# Tuning a minibinder against nucleoid-associated protein AMED_8912

The binder covers a mostly helical surface of nucleoid-associated protein AMED_8912, where leucines, methionines and alanines lie among polar side chains, with loops at the edges. The binder itself has 66 residues and meets this surface mainly through its first and third helices. All structures and binding effects described here are computed predictions, not laboratory measurements.

Target sequence: MAQPGGGFDLSQLMQQAQQMQQKLVEAQEELANTEVTGTAGGGLVTATVSGDSQLKSLQIDPKVVDPDDVETLSDLIVAAVRDASASAQKLTEQKLGPLAGGLGGGGGMPDLGSLGFGG

Starting binder sequence: SSPAARRRLLRYMERPFRRMFSRALGGVSEEELRRAVRRFRRRLDENDGNFALAFIEVVEEALAAQ

Structure prediction before any mutation:
């Protein structure tokens, strides 16, 4: 049990922090190994990103490839990548939300109490 | 992983850090928490993302300042 100015239990705090570290590493690896997509133009451009927002690929329908209108293609690519990135951010929130609230205790998220991080 | 994804991940870790820090030191002001979060982010970067080490270092600094 940790207390200001009193009996301080650093080993218990270290153990709790190490448990949190382990869960963060696991979540980070899961996000990096998950792919999500975003689209633009009704599917004319599809971007694939990882859960940690690394762009992995683009699929472009040849119908949108027009040498006389490169700017439409560019806009669709940017939009598809932004859409994919928004989905990756939602996935990050879904994966990390319980960690940020549940294991840390209080703050408007349920906690498990028995993990030692609860309030 | 990308720098942007890493920054987003670190922001989500601020809530558990704040909770654990407040519990370890008792009632602290919002300004004290803000300073601790800034130190935590720096230490997390210096320790290559090691949350446990960054957290304990910030707590030890705060206790030494008492």
């Amino acid at each position: 049990m940790a207390q200001p100015g009193g009996g301080f239990d650093l080993s218990q705090l270290m153990q709790q922090a190490q448990q949190m570290q382990q869960k963060l590493v696991e979540a980070q690896e899961e996000l990096a190994n998950t792919e999500v997509t975003g689209t633009a133009g009704g599917g004319l451009v599809t971007a694939t990103v990882s859960g940690d927002s690394q762009l992995k690929s683009l699929q472009i329908d040849p119908k949108v490839v027009d040498p006389d209108d490169v700017e439409t293609l560019s806009d669709l690519i940017v939009a598809a990548v932004r859409d994919a990135s928004a989905s990756a951010q939602k996935l990050t929130e879904q994966k990390l939300g319980p960690l940020a609230g549940g294991l840390g205790g209080g703050g408007g998220m349920p906690d498990l109490g028995s993990l030692g991080f609860g309030g | 992983s990308s720098p942007a994804a890493r920054r987003r991940l670190l922001r989500y870790m601020e809530r558990p850090f704040r909770r654990m820090f407040s519990r370890a030191l008792g009632g602290v002001s919002e300004e004290e928490l803000r300073r601790a979060v800034r130190r935590f982010r720096r230490r997390l970067d210096e320790n290559d993302g090691n949350f446990a080490l960054a957290f304990i270092e910030v707590v030890e600094e705060a206790l030494a300042a008492q």

Mutations always refer to the binder. Each mutant is built from and compared with the template, the best design so far.

## 1. L9F

What does L9F do in helix 1?

Prediction: The modelled interface improves, and this mutant becomes the template. Binder Leu9 rests against target Gln28; Phe9 keeps that contact and also reaches target Leu96. The larger ring probably fills nonpolar space that leucine leaves open.

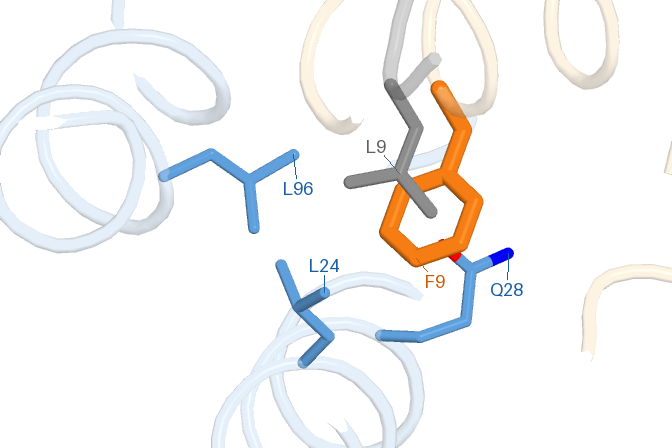
L9F, with the old side chain gray, the new one orange, and target Leu24, Gln28 and Leu96 blue. Each close-up shows one of several predicted models, with close polar atoms joined by dashes; the discussion ignores those that don't recur across predictions.

## 2. R19Y+A24L

How does the template respond to R19Y+A24L, both in helix 1?

Prediction: The pair is predicted to destabilize the complex and is dropped. Binder Arg19 hydrogen-bonds to the backbone of target Ala100 and touches Gly101, while binder Ala24 lies against target Leu13. The mutant cannot be placed reliably, so the cause is unresolved.

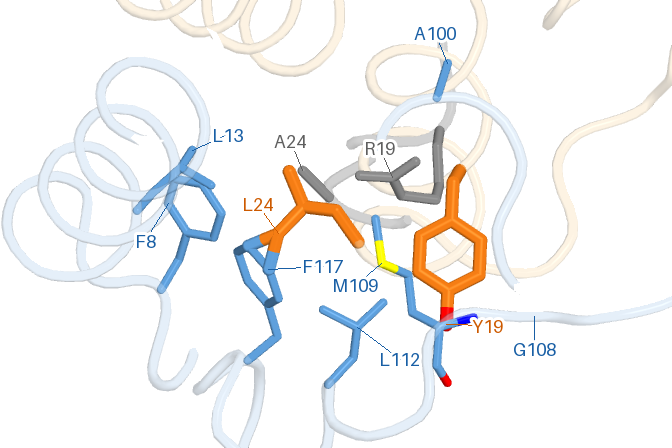
R19Y+A24L, shown with target residues including Phe8, Leu13 and Ala100.

## 3. R19N+S29D

What follows from R19N+S29D, in helix 1 and a loop?

Prediction: The pair is predicted to be harmless but no real help, so the template stays. Binder Asn19 keeps arginine's hydrogen bond to the backbone of target Ala100, a job an uncharged amide can do. Neither serine nor aspartate at binder position 29 contacts the target steadily.

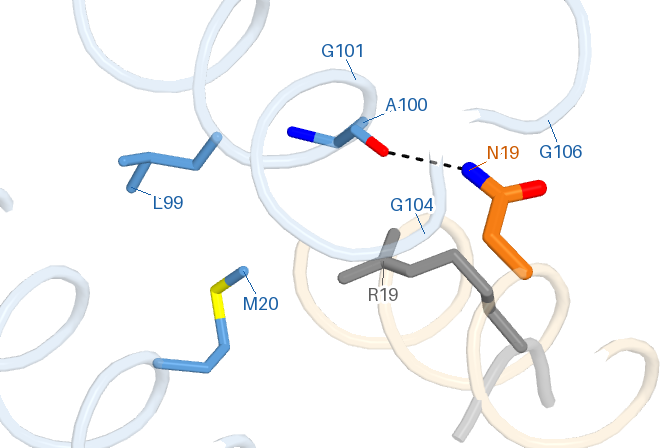
R19N beside target Leu99, Ala100 and Gly101.

## 4. S2H+L63Y

How does S2H+L63Y fare, with a mutation near each end of the binder?

Prediction: This mutant is expected to be a much weaker binder. In the template, Ser2 grazes target Gln54, and Leu63 sits against target Phe8. Tyrosine may be too bulky or polar for the latter spot, but the new contacts are uncertain and neither mutation is isolated.

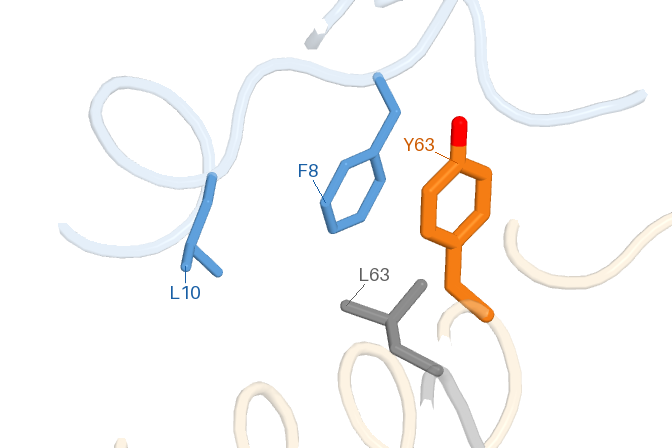
L63Y next to target Phe8 and Leu10.

## 5. L33I

What is the effect of L33I in helix 2?

Prediction: The predicted effect is strongly negative. Binder Leu33 has no lasting target contact, and the mutant has no dependable bound arrangement, so contacts do not explain this. Isoleucine branches close to the backbone and might disturb the binder's own fold.

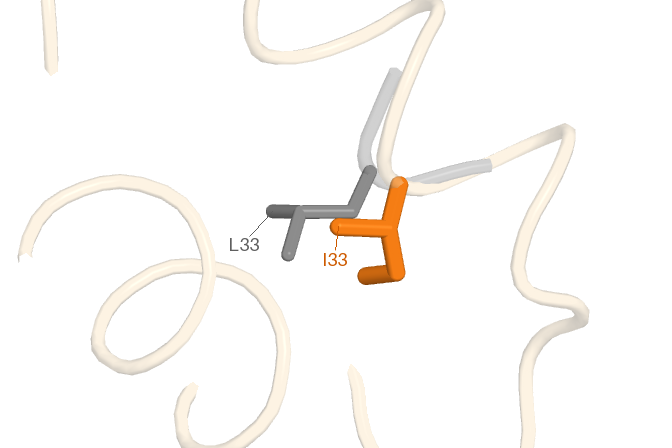
L33I, with no target residue near enough to draw.

## 6. F9V+R41A

What happens with F9V+R41A, in helices 1 and 2?

Prediction: The modelled interface deteriorates sharply. Binder Phe9 spans target Gln28 and Leu96, whereas binder Arg41 has no steady partner on the target. Valine is plausibly too short to replace the ring, consistent with mutant 1, although the mutant's placement is uncertain and R41A may contribute.

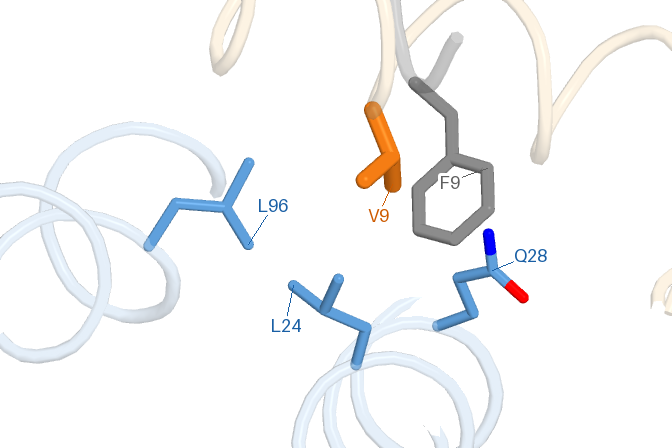
F9V among target Leu24, Gln28 and Leu96.

## 7. R19N

What does R19N do alone?

Prediction: Predicted binding is essentially unchanged, and the template stays. Here binder Asn19 only brushes target Ala100, Gly101 and Gly102, without arginine's backbone hydrogen bond. That bond therefore seems to matter little in this template.

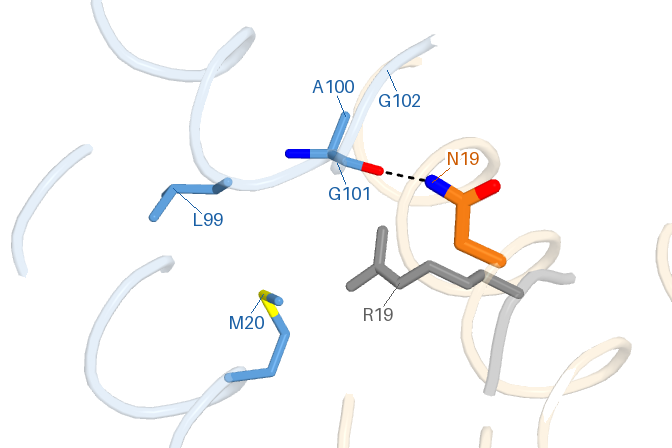
R19N with target Ala100, Gly101 and Gly102.

## 8. L25Y

How does L25Y in helix 1 affect the complex?

Prediction: It is predicted to be harmful. Binder Leu25 makes only glancing contact with target Phe8. A larger, more polar ring may fit poorly there, but the mutant's modelled position is too uncertain to show this.

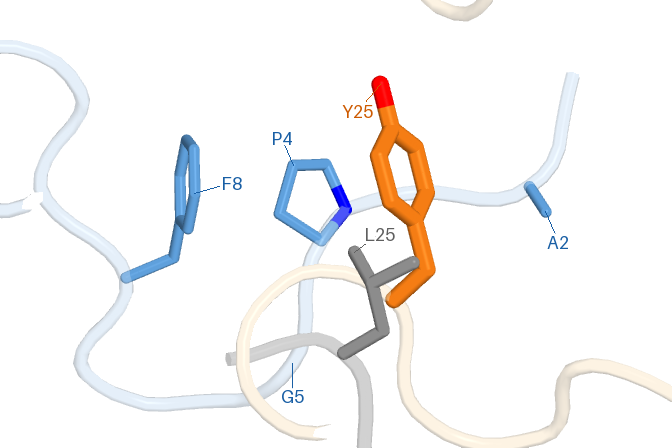
L25Y near target Pro4, Gly5 and Phe8.

## 9. P16A+E60R

What comes of P16A+E60R, in helices 1 and 3?

Prediction: The pair is predicted to stabilize the complex greatly, and both mutations enter the template. Binder Ala16 touches target Met20 and Ala100, as proline does. Binder Glu60 skims target Leu10, while Arg60 has no persistent contact.

Elsewhere, binder Ala5 gains contact with target Asp52, and binder Tyr12 with target Gly97. The hydrogen bond from binder Arg19 moves along the target backbone from Ala100 to Leu99. Proline interrupts a helix's hydrogen bonding, so alanine may let helix 1 settle more favorably, but the charge reversal at position 60 could also contribute.

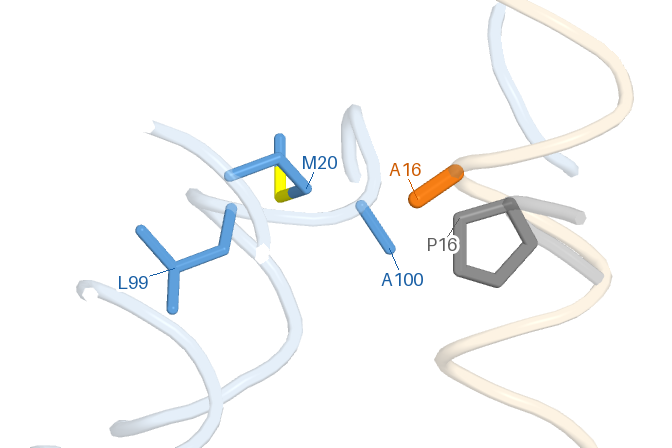
P16A beside target Met20, Leu99 and Ala100.

## 10. R15K+F51R

How does R15K+F51R, in helices 1 and 3, compare with the template?

Prediction: The pair is predicted to be very harmful. Binder Arg15 forms a salt bridge with target Glu93, lies against Ala100 and Leu103, and hydrogen-bonds to the Gly102 backbone. Binder Phe51 nestles among target Met20, Gln21 and Leu24. Lysine keeps the charge but has less reach, and arginine probably suits the ring's largely nonpolar site poorly. No trustworthy arrangement emerges, and either mutation could be responsible.

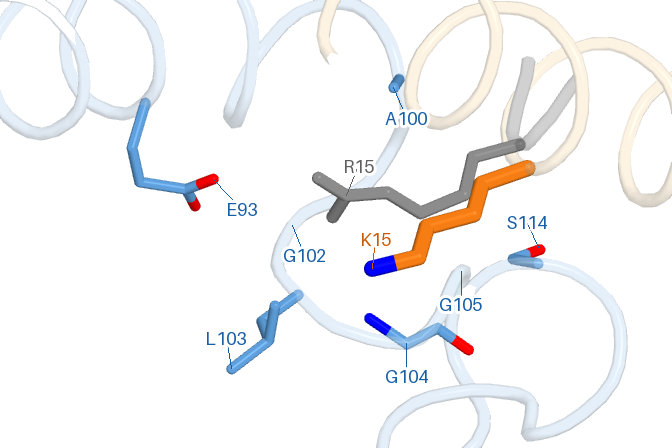
R15K, with the mutant laid onto the template's pose, near target Glu93, Ala100, Gly102 and Leu103.

## 11. R7M+V59E

What does R7M+V59E do to helices 1 and 3 at the interface?

Prediction: The modelled interface deteriorates greatly. Binder position 7 has no steady target contact before or after. Binder Val59 lightly touches target Leu10 and Leu13, and Glu59 presses against Leu13. Binder Phe55 also gains target Leu13, while binder Leu25 loses target Phe8. Placing a charge against leucine is a likely cost, though V59E is not tested alone.

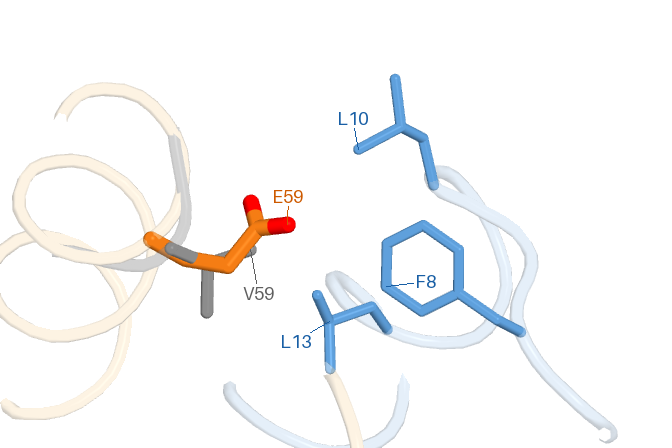
V59E with target Phe8, Leu10 and Leu13.

## 12. Y12R+R41I

What is the outcome of Y12R+R41I, in helices 1 and 2?

Prediction: A much weaker binder is expected. Binder Tyr12 lies along target Thr92, Glu93, Leu96, Gly97 and Ala100 and hydrogen-bonds to Glu93; binder Arg41 makes no regular contact. Losing the ring seems the likelier cause, but the mutant's own contacts cannot be established.

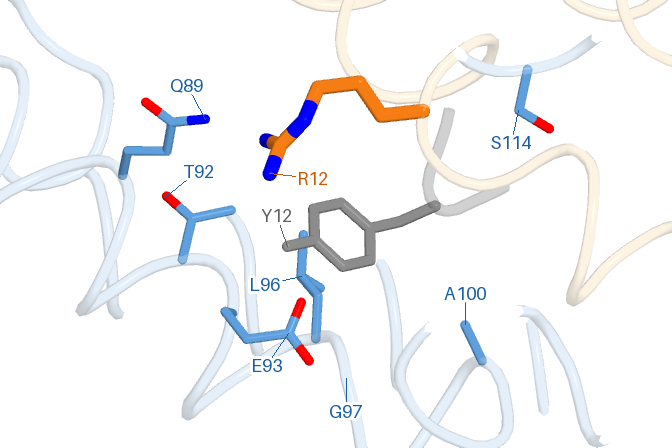
Y12R, with the mutant laid onto the template's pose, beside target Thr92, Glu93 and Leu96.

## 13. M13Q+R19N

How does M13Q+R19N in helix 1 fare?

Prediction: The predicted effect is positive, and both mutations join the template. Binder Gln13, like methionine, just grazes target Leu24. Binder Asn19 hydrogen-bonds to the target backbone at Ala100, where Arg19 uses Leu99, and binder Ser1 loses contact with target Asp52. These small shifts do not clearly explain the gain. The earlier neutrality of R19N points toward M13Q, but that result comes from a different template.

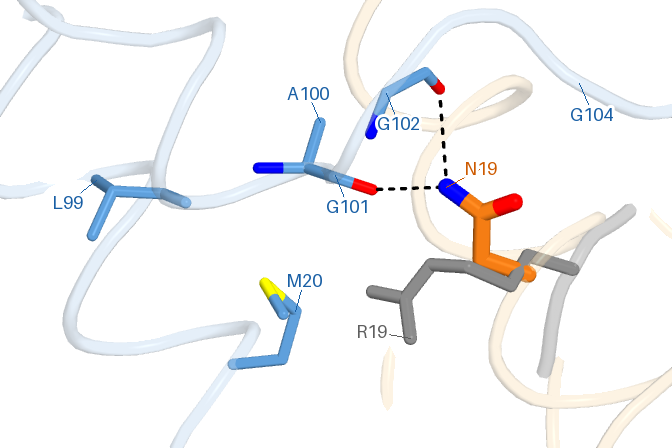
R19N near target Met20, Leu99 and Ala100.

## 14. R18K+Q66R

What follows from R18K+Q66R, in helix 1 and at the C-terminus?

Prediction: The predicted effect is about neutral, so the template is kept. Neither binder position engages the target consistently before or after mutation, which may explain the tolerance.

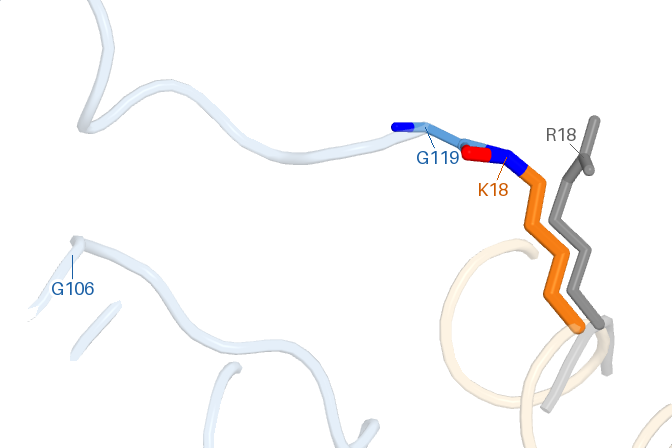
R18K with target Gly106 and Gly119.

## 15. Y12R+L25I

What does Y12R+L25I do in helix 1?

Prediction: It is predicted to destabilize the complex severely. Binder Arg12 still touches target Thr92 and Leu96, but hydrogen-bonds to Gln28 and gives up tyrosine's contacts with Glu93, Gly97 and Ala100. Binder Ala16 also loses target Ala100, and Ile25 lacks leucine's faint contact with target Phe8. Flexible arginine appears to cover this helix less well than a flat ring.

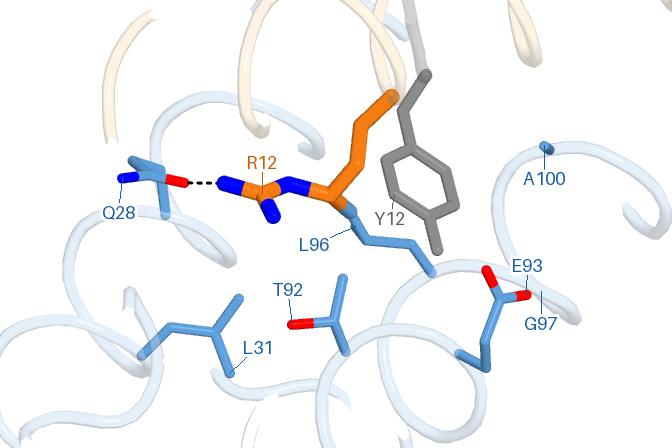
Y12R among target Gln28, Thr92, Glu93 and Leu96.

## 16. R11L+Y12R

How do the neighboring mutations R11L+Y12R affect the complex?

Prediction: They are predicted to be highly harmful. Binder position 11 has no stable target contact with either side chain. Binder Arg12 again hydrogen-bonds to target Gln28, keeping only Leu96 of tyrosine's partners. The binder shifts, and its Ala16 parts from target Ala100, suggesting that Tyr12 helps seat helix 1.

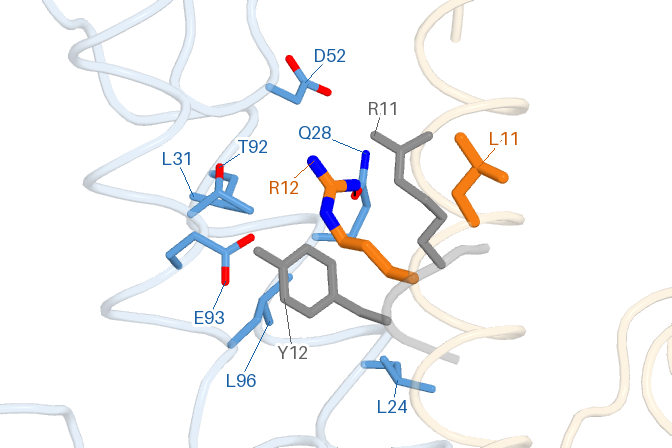
R11L+Y12R beside target Gln28, Glu93 and Leu96.

## 17. Y12R+A24Y

What happens with Y12R+A24Y, both in helix 1?

Prediction: The modelled interface deteriorates markedly. Binder Arg12 trades tyrosine's broad footprint for target Gln28 and Leu96, and binder Ala16 loses target Ala100 as the binder shifts. Binder Tyr24 keeps alanine's contact with target Leu13, which binder Phe55 and Val59 now touch too, apparently without compensating. Y12R is never tested alone, but it is the common thread in four large predicted losses.

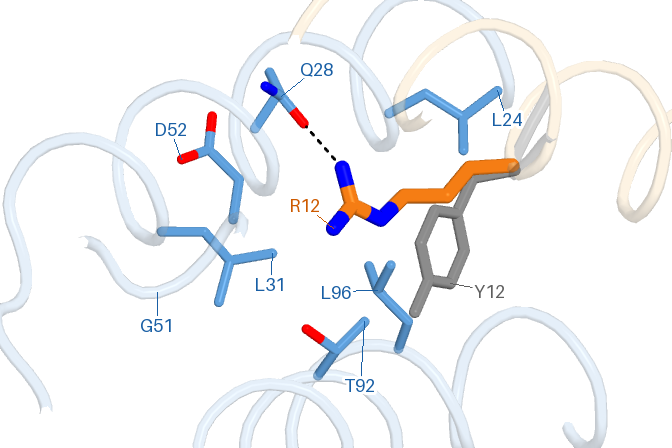
Y12R, with the template binder laid onto the new pose, near target Gln28, Thr92 and Leu96.

## The resulting design

Mutant 13 is the best overall. It carries L9F+M13Q+P16A+R19N+E60R and is expected to be a much stronger binder than the starting design, with a confidently modelled interface.

Final binder sequence: SSPAARRRFLRYQERAFRNMFSRALGGVSEEELRRAVRRFRRRLDENDGNFALAFIEVVREALAAQ

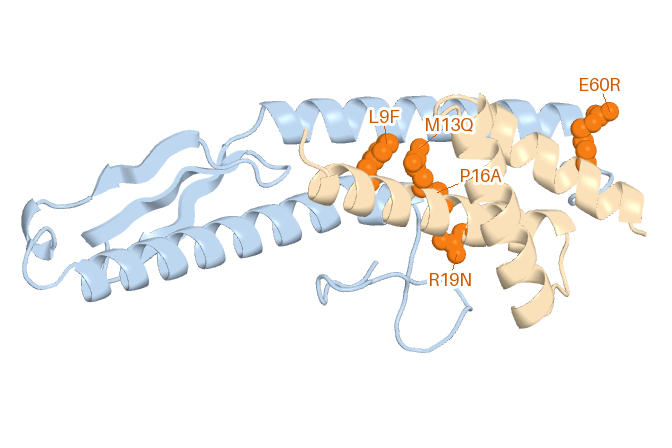
The whole final complex, with the target pale blue, the binder pale orange and side chains that differ from the start as orange spheres.

## What this target wants from a binder

On binder helix 1, the predictions favor aromatic side chains at positions 9 and 12. Phe9, the only gain isolated by a single mutation, ends up against target Leu24, Val25 and Gln28. Tyr12 lies along the target helix from Thr92 to Ala100 and hydrogen-bonds to Glu93, which also pairs with binder Arg15. Small, helix-friendly Ala16 is favored together with Arg60, and Gln13 together with Asn19.

On binder helix 3, the favored contact face is nonpolar: Phe51 meets target Ala17, Met20, Gln21 and Leu24, Ile56 meets target Leu13 and Met14, and Leu63 meets target Phe8 and Leu10.

The predictions argue against arginine at binder positions 12 and 51, glutamate at 59, valine at 9 and tyrosine at 63, although each warning rests on paired mutations. L25Y and L33I are each disfavored alone, so even leucines with little or no target contact deserve caution.